Target, a MerR-like DNA binding protein from Chitinophagaceae: MPAELITVSEYCIHYHTDRAFIDALEQNGLITLTLVEEERFIPYDQLEELEWYSRLHRDLELNLEGIDVVRNLLQKIKSMQDHIRELEARLTQLRY

Starting antibody Fv: VH: EVQLQQSGTVLARPGTSVKMSCKASGYIFTDFYMHWVKQRPGQGLEWIGSINPKNGYTNYKQKFKGKAKLTAVTSASTAYMEVNSLTNEDSAVYYCTRDGFELTILYWGQGTLVTVSA VL: DIQMTQTTSSLSASLGDRVTIGCRASQDVLFLLNWYQQKPDGAVRLLIYYASILQSGVPSRFSGSGSGTHFSLTISNLEQEDIGTYFCHQDFSDPPTFGSGTKLEIK

Backbone model:
């Protein structure tokens, strides 16, 4: 099954993360939790992003607003790099 | 779990071509660029280029334009790199990589050793 | 292109030592500098990202510091498993570039 899950509790213990932080991320739409039998789970396909947010919070001491700003700015940089790469690829195709 | 499984060691003669593969698993192949990195013995790592598997668009570092060709087969979740007109300078280990979080490399293939001998 | 310079190509140290590996960027890359470890068998893993953030599963004896153009990786209490080659990396400006590497050997 592609959608494997981990409980919020297990994640918090493994990554030393406050449950209140996970709740704040969900409330602000930065992650989406899956409800199974009244237990909240984190889908495996969100674990990379969640660990990233947790590291920004713990290691760079960013609050939720700071995490959102950093996420948006870095995503803009990556998007601009990707767009430049695709434009360069199109130019190469036109020469051939 | 994300895995990048690369094809095996290649022994090649100068002037020929080699095509190596990188099979991806554990994530949605079309959601991420695939990058290729070269490492000559005793030298550092050098970015070759990238491919967007969703549309097949490629980008190359200038020195590798015309030398390397990146392709992807989305139905097989596999990226390929072909290196043509082989010389001793092309003897290296070649890695495929997938991006991690913004501006990082998180996943590396095990490397493909290419040896070009006269 | 941003040139990444690791002036020390190899380093020999004893178990338990503290070692520091430097990296200089030819242009400002802010805090967006990563460190990778290549084991002797060729396997590569991420150690540090964004100059100072320790990747999951990496021992706490590893640390990173710096910003702008000057960065360092420090290994405290050197262990046998730390043998390998260490590379700095930036992807702030295209193309992505790596340092030439610092090979760490244990006496």
């Amino acid at each position: 099954m592609p959608a494997e899950l981990i409980t919020v509790s297990e994640y918090c213990i493994h990554y030393h993360t406050d449950r209140a932080f996970i709740d704040a991320l969900e409330q602000n739409g930065l992650i989406t939790l899956t409800l199974v039998e009244e237990e909240r789970f984190i889908p495996y396909d969100q674990l990379e992003e969640l660990e990233w947010y947790s590291r920004l919070h713990r290691d760079l001491e960013l609050n939720l607003e700071g995490i959102d700003v950093v996420r948006n700015l870095l995503q803009k940089i990556k998007s601009m790099q990707d767009h430049i790469r695709e434009l360069e690829a199109r130019l190469t195709q036109l020469r051939y | 779990e994300v895995q990048l499984q690369q094809s095996g060691t290649v022994l090649a003669r100068p002037g020929t071509s080699v095509k190596m593969s990188c099979k991806a698993s554990g994530y949605i192949f079309t959601d991420f660029y695939m990058h290729w990195v070269k490492q000559r013995p005793g030298q550092g790592l050098e970015w070759i280029g990238s491919i967007n598997p969703k549309n097949g668009y490629t980008n190359y570092k200038q020195k590798f334009k015309g030398k390397a060709k990146l392709t992807a087969v989305t139905s097989a979740s596999t990226a390929y790199m072909e290196v043509n007109s082989l010389t001793n300078e092309d003897s290296a280990v070649y890695y495929c990589t997938r991006d991690g979080f913004e501006l990082t490399i998180l996943y590396w293939g095990q490397g493909t050793l290419v040896t070009v001998s006269a | 292109d941003i040139q990444m310079t690791q002036t020390t190509s190899s380093l020999s140290a004893s178990l338990g030592d503290r070692v520091t590996i430097g990296c200089r960027a030819s242009q400002d890359v802010l805090f967006l500098l990563n460190w990778y470890q290549q084991k002797p068998d060729g396997a590569v893993r991420l150690l540090i990202y964004y100059a100072s953030i320790l990747q999951s599963g990496v021992p706490s004896r590893f640390s990173g510091s710096g910003s702008g153009t000057h960065f360092s990786l420090t290994i405290s209490n050197l262990e046998q498993e730390d043998i390998g080659t260490y590379f700095c990396h930036q992807d702030f400006s295209d193309p992505p570039t790596f340092g030439s590497g610092t090979k760490l050997e244990i006496k």

The site was largely helical. One stretch, from Glu48 to Leu60, included Trp52 and Arg55; another, from Leu74 to Glu86, included the charged Lys78, Asp82 and Arg85. Binder residues are marked HC (heavy chain) or LC (light chain) and numbered sequentially along each chain; unmarked residues belong to the target.

All structures and outcomes here were computed, not measured, with each design judged at its predicted interface. Each candidate was made from and compared with the reference, the best design up to that point.

## Candidate 1

LC P96Q replaced a CDR-L3 proline that only grazed Arg85. Relative to the starting design, it was predicted to benefit binding, and it became the reference. The glutamine also only grazed Arg85, but the pose shifted: HC Tyr33 met Arg85, HC Glu102 hydrogen-bonded to Trp52, and HC Leu103 took over contact with Leu74. The benefit was probably indirect.

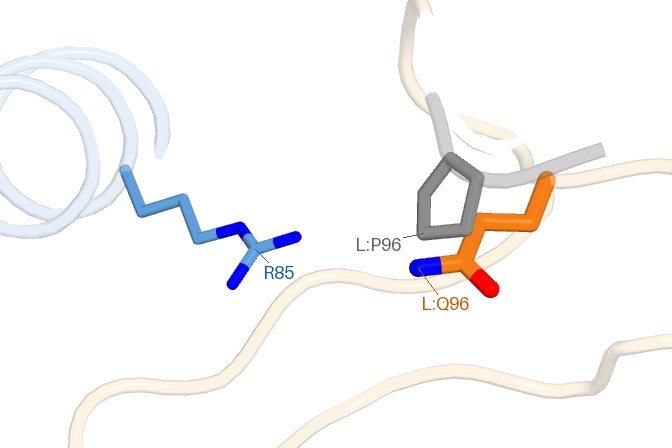
LC P96Q near Arg85, with the old side chain gray, the new one orange and target residues blue. Throughout, dashed lines are the polar contacts of just the one model drawn; the text counts only contacts that most of the models share.

## Candidate 2

HC I28T+Y57I+E102G altered an isoleucine at the margin of Asp45, a tyrosine resting on Glu86 and Ala89, and the glutamate bonded to Trp52. The combination was a likely setback in the model. HC Ile57 lay against Asp82 and Arg85, HC Thr28 made no lasting contact, and HC Gly102 only brushed Trp52 and Leu74. The pose moved, pulling HC Leu103 from Leu74 and Ile77, so lost hydrophobic packing may have contributed.

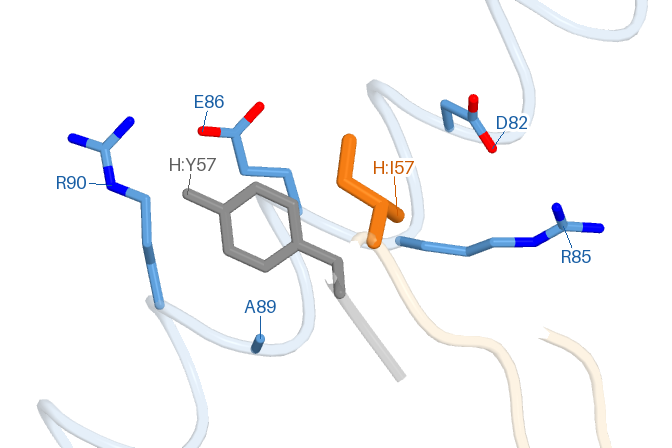
HC Y57I with Asp82, Arg85, Glu86, Ala89 and Arg90.

## Candidate 3

HC N52R lengthened a CDR-H2 residue that scarcely reached Asp82. It appeared to impair predicted binding severely, and no reliable complex emerged. Without a structure the cause was uncertain, though a long cation may have been hard to accommodate near HC Tyr33, Lys78 and Arg85.

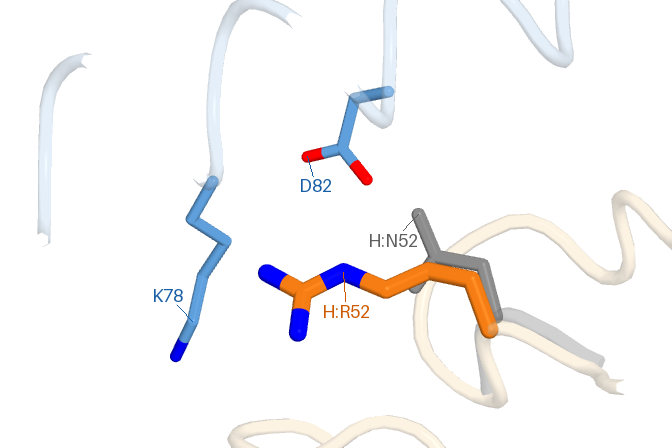
HC N52R with Lys78 and Asp82.

## Candidate 4

HC Y33D+N52R combined the same arginine with replacement of the CDR-H1 tyrosine, which hydrogen-bonded to Asp82 and lay against Arg85. The model indicated a stronger interface, and both substitutions entered the reference.

HC Asp33 formed a salt bridge with Arg85. HC Arg52 formed one with Asp82 and hydrogen-bonded to Gln81 and the Lys78 backbone, while HC Asn55 also bonded to Asp82. Since the arginine alone had fared badly, the smaller, acidic HC Asp33 probably gave it room or eased its repulsion with nearby Arg85.

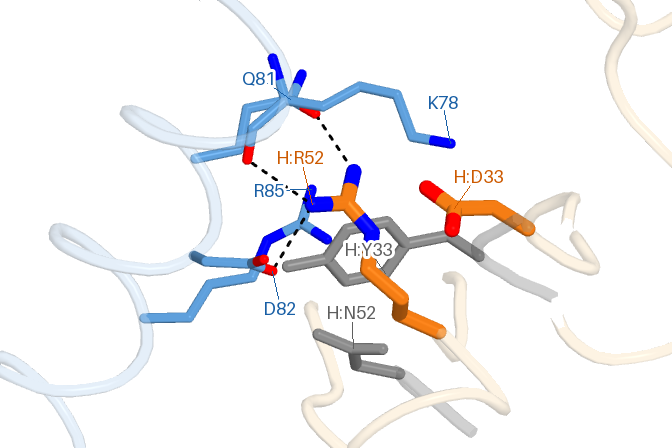
HC Y33D+N52R with Lys78, Gln81, Asp82 and Arg85.

## Candidate 5

HC R52E reversed the charge of the residue engaging Lys78, Gln81 and Asp82. With this substitution, binding was expected to weaken. The glutamate bridged to Lys78 and Arg85 but sat close to Asp82, which lost its bond to HC Asn55. The new ion pairs apparently could not repay that repulsion and the loss of the arginine's hydrogen bonds.

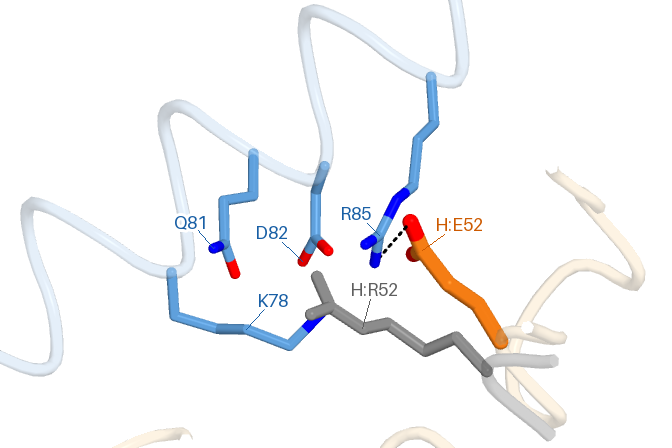
HC R52E with Lys78, Gln81, Asp82 and Arg85.

## Candidate 6

HC G26L+E102D with LC Y49E changed a glycine without steady target contact, the glutamate bonded to Trp52, and a framework tyrosine hydrogen-bonded to Arg55. The set was predicted to be beneficial and became the new reference.

LC Glu49 made a salt bridge with Arg55, and HC Asn59 settled against Arg85. HC Leu26 stayed off the target, while the shorter HC Asp102 only skimmed Trp52 and Leu74. Pairing a carboxylate with Arg55 was the most plausible gain, although it was never tested alone.

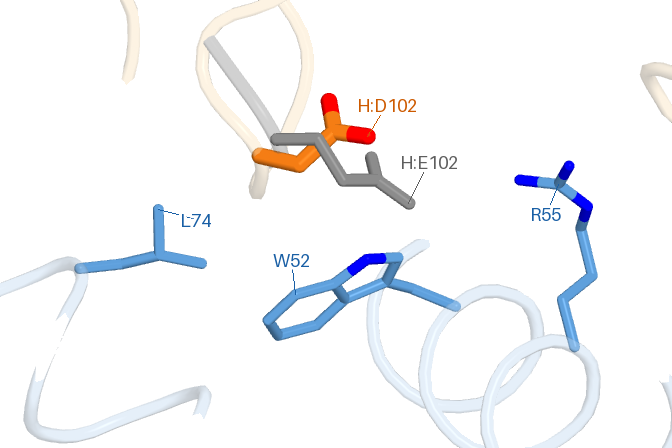
HC E102D with Trp52, Arg55 and Leu74.

## Candidate 7

HC D33P+L103D+Y107E replaced the partner of Arg85, the leucine against Leu74 and Lys78, and a tyrosine glancing off Glu48. This was likely a major setback, as the model could not place the binder with confidence. Losing a salt bridge, putting charge on a hydrophobic contact and bringing an acid near Glu48 could each have contributed.

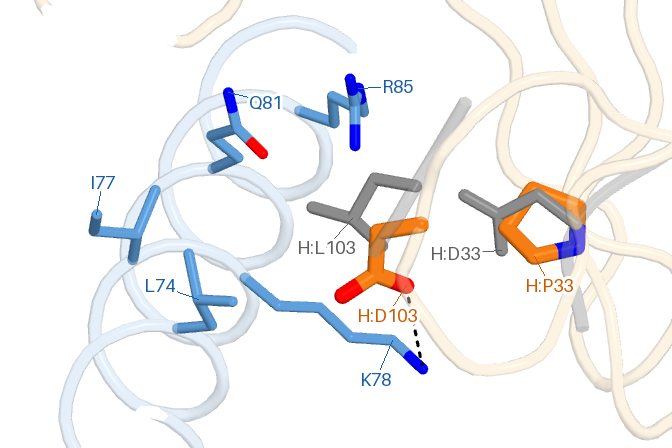
HC D33P+L103D with Leu74, Ile77, Lys78, Gln81 and Arg85.

## Candidate 8

HC I28K with LC S56D changed peripheral residues, the first just reaching Asp45 and the second Glu51 and Arg55. The pair appeared to have little effect on predicted binding and was not kept. HC Lys28 found no steady partner. LC Asp56 lay against Arg55 and bridged to Arg58, but its closeness to Asp59 may have cancelled the benefit.

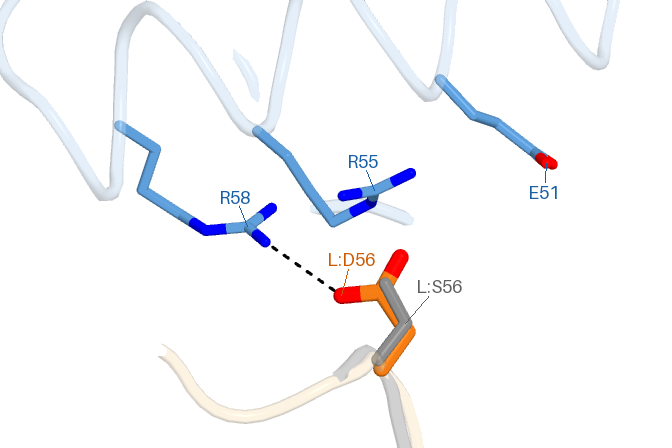
LC S56D with Glu51, Arg55 and Arg58.

## Candidate 9

HC R52D put a short acid in place of the arginine spanning Lys78, Gln81 and Asp82. The model indicated a weaker interface. The aspartate paired with Lys78 but pressed against Asp82, and HC Leu103 lost contact with Lys78. As with glutamate, the position seemed better served by complementing Asp82 than by attracting its basic neighbors.

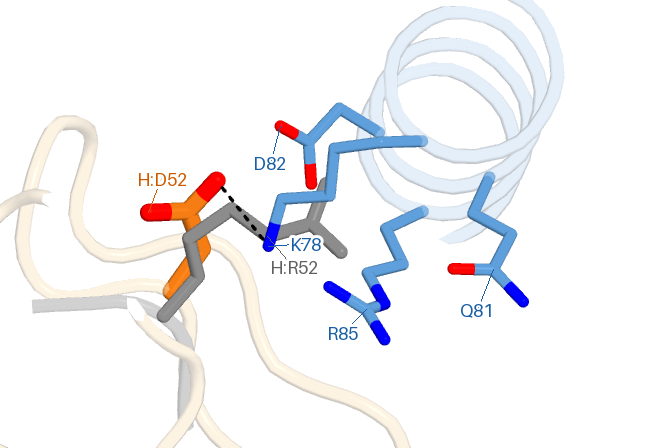
HC R52D with Lys78, Gln81, Asp82 and Arg85.

## Candidate 10

HC L26G+R52N with LC F92R changed the arginine bridged to Asp82 and two residues without steady target contact. With these introduced, binding was expected to weaken greatly. HC Asn52 kept only a hydrogen bond to Asp82, HC Tyr57 left Asp82, and HC Asn59 left Arg85. The other new residues stayed clear of the target, making the thinned CDR-H2 contacts a plausible cause.

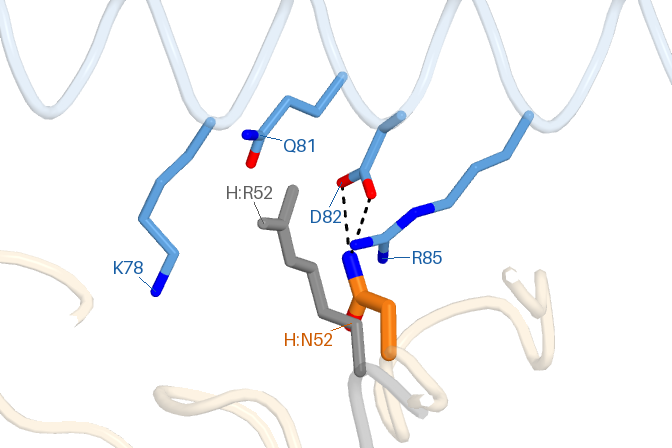
HC R52N with Lys78, Gln81, Asp82 and Arg85.

## Candidate 11

HC R52Q+R98T with LC I53F replaced the arginines paired with Asp82 and Glu48, and an isoleucine resting on Leu60. The set was predicted to be strongly detrimental. HC Gln52 hydrogen-bonded to Asp82, HC Thr98 lost Glu48, and LC Phe53 spread across Arg55, Leu56 and Leu60. The broader packing apparently could not replace the salt bridges at both ends of the site.

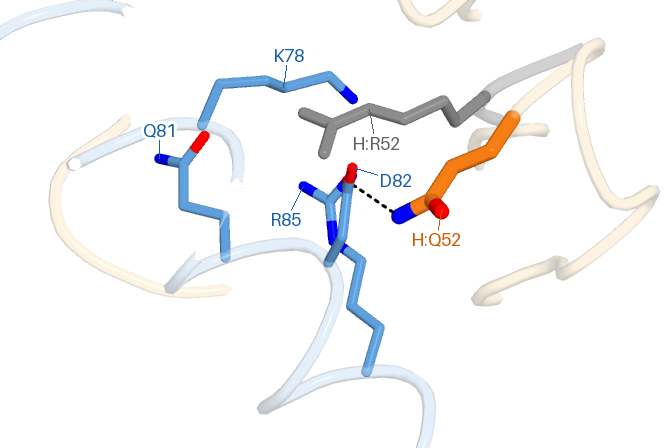
HC R52Q with Lys78, Gln81, Asp82 and Arg85.

## Candidate 12

HC L26G with LC I53L removed a leucine that stood off the target and reshaped the side chain against Leu60. In the model this was likely a wash, and the reference stood. LC Leu53 kept Leu60 and also met Asp59, while HC Gly26 made no contact. Either aliphatic residue seemed to suit Leu60, and HC Leu26 probably contributed little.

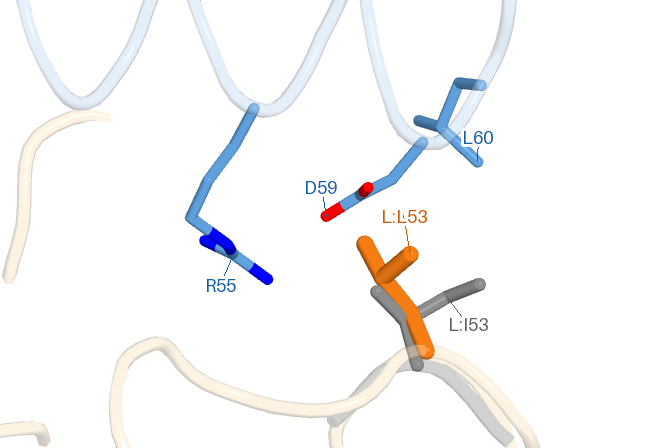
LC I53L with Arg55, Asp59 and Leu60.

## Candidate 13

HC L26V+D33V+D102S altered the noncontacting leucine, the aspartate paired with Arg85, and the aspartate skimming Trp52 and Leu74. It appeared to impair predicted binding sharply, leaving no dependable pose. As in candidate 7, HC Arg52 had lost its acidic neighbor, a reasonable suspect that the accompanying substitutions left unproven.

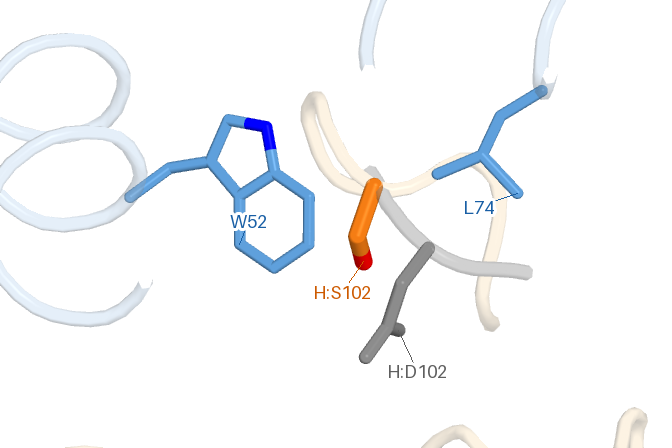
HC D102S with Trp52 and Leu74.

## Candidate 14

HC L26Y+S50W with LC L54V changed the same leucine, a serine at the fringe of Arg85, and a residue whose backbone bonded to Arg55. The model indicated a much weaker interface. Neither aromatic residue engaged the target, and LC Val54 lost the backbone bond, only brushing Asp59. The tryptophan may have crowded neighboring binder residues, but the contacts did not explain so large a decline.

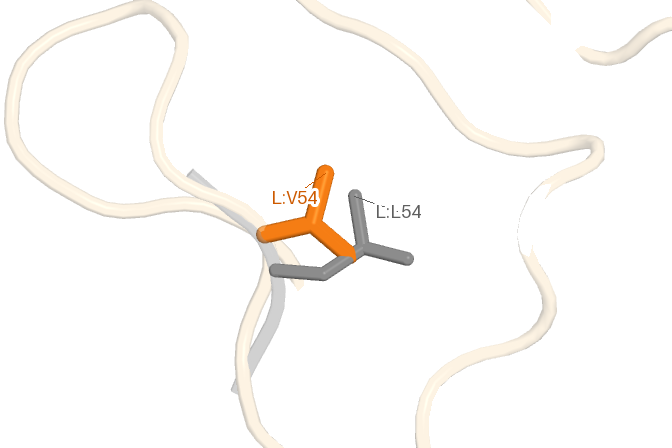
LC L54V, with no target residue near enough to be drawn.

## Candidate 15

HC R52N+D102E restored the starting residues in place of the arginine bridged to Asp82 and the aspartate near Trp52. With both introduced, binding was expected to weaken. HC Glu102 bonded to Trp52 and bridged to Arg55, and HC Asn52 hydrogen-bonded to Asp82. However, HC Asp33 now lay close to Asp82, suggesting that the arginine had also helped to balance these acids.

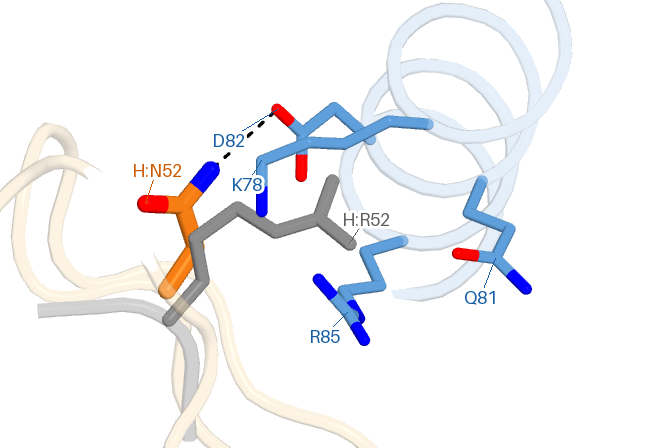
HC R52N with Lys78, Gln81, Asp82 and Arg85.

## Candidate 16

HC R52N+L103E replaced that arginine again, along with the CDR-H3 leucine against Leu74 and Lys78. The pair was predicted to be highly detrimental. HC Asn52 kept only a hydrogen bond to Asp82. HC Glu103 touched Lys78 and bonded to Gln81 but gave up Leu74. Losing this hydrophobic contact probably compounded the loss of the arginine.

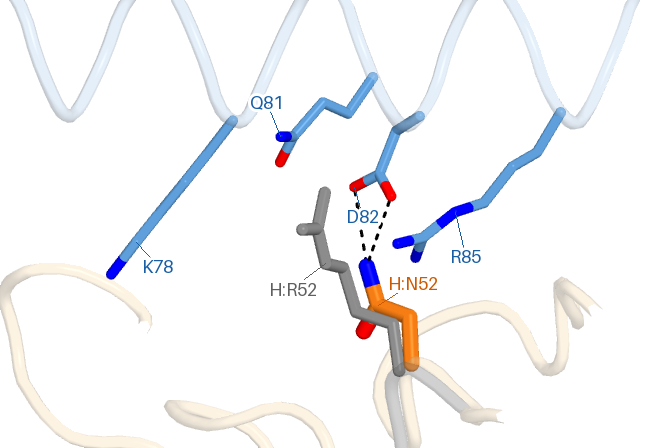
HC R52N with Lys78, Gln81, Asp82 and Arg85.

## Candidate 17

HC L26F+S50L+N55T changed the noncontacting leucine, the serine near Arg85, and the asparagine bonded to Asp82. The model made this a likely setback, and a large one. HC Thr55 preserved the bond, and the new hydrophobic residues made no steady target contact. HC Tyr57 left Glu86, HC Asn59 left Arg85, and HC Arg52 approached the like-charged Lys78. As in candidate 14, bulk at HC position 50 may have disturbed CDR-H2.

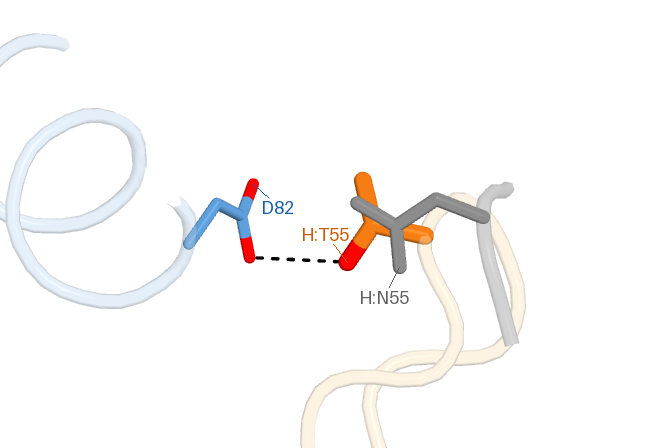
HC N55T with Asp82.

## The resulting design

The best design was candidate 6: VH: EVQLQQSGTVLARPGTSVKMSCKASLYIFTDFDMHWVKQRPGQGLEWIGSIRPKNGYTNYKQKFKGKAKLTAVTSASTAYMEVNSLTNEDSAVYYCTRDGFDLTILYWGQGTLVTVSA VL: DIQMTQTTSSLSASLGDRVTIGCRASQDVLFLLNWYQQKPDGAVRLLIEYASILQSGVPSRFSGSGSGTHFSLTISNLEQEDIGTYFCHQDFSDPQTFGSGTKLEIK

It carried HC G26L+Y33D+N52R+E102D and LC Y49E+P96Q. Its interface was modelled with confidence, and its predicted binding was far better than that of the starting design.

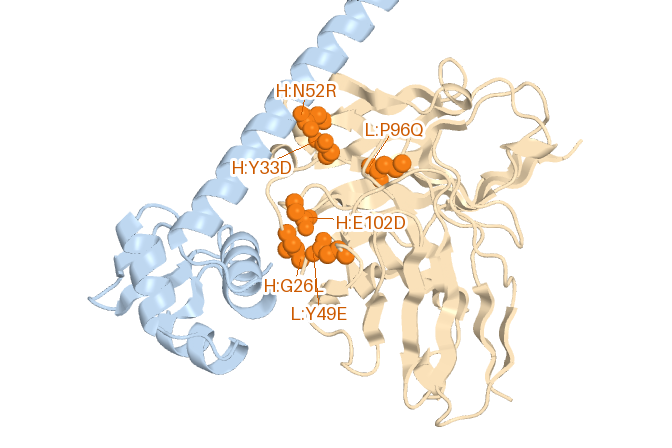
The final complex, with the target pale blue, the binder pale orange and side chains differing from the start as orange spheres.

## What the target wanted

The predictions favored matched charges across Asp82 and Arg85: an arginine at HC position 52, long enough also to reach Lys78 and Gln81, together with an aspartate at HC position 33. HC Asn55, HC Tyr57 and HC Asn59 supported this patch. On the other helical stretch, the favored design paired HC Arg98 with Glu48 and LC Glu49 with Arg55, which also bonded to the backbone of LC Leu54.

Nonpolar contacts completed the interface, with the aromatic HC Phe101 against Glu48, Glu49 and Trp52, HC Leu103 against Leu74 and Lys78, and isoleucine or leucine at LC position 53 against Leu60. LC Gln96 was favored despite making little direct contact.

The predictions disfavored an acid at HC position 52, and an arginine there while HC Tyr33 remained. Less certainly, because other substitutions accompanied them, they argued against replacing that arginine with an amide, removing HC Asp33, placing an acid at HC position 103 or enlarging HC Ser50. An added salt bridge brought no predicted gain in the candidates where the new charge also sat beside one of its own sign on the target, unless, as with HC Arg52, an opposite charge was introduced alongside it.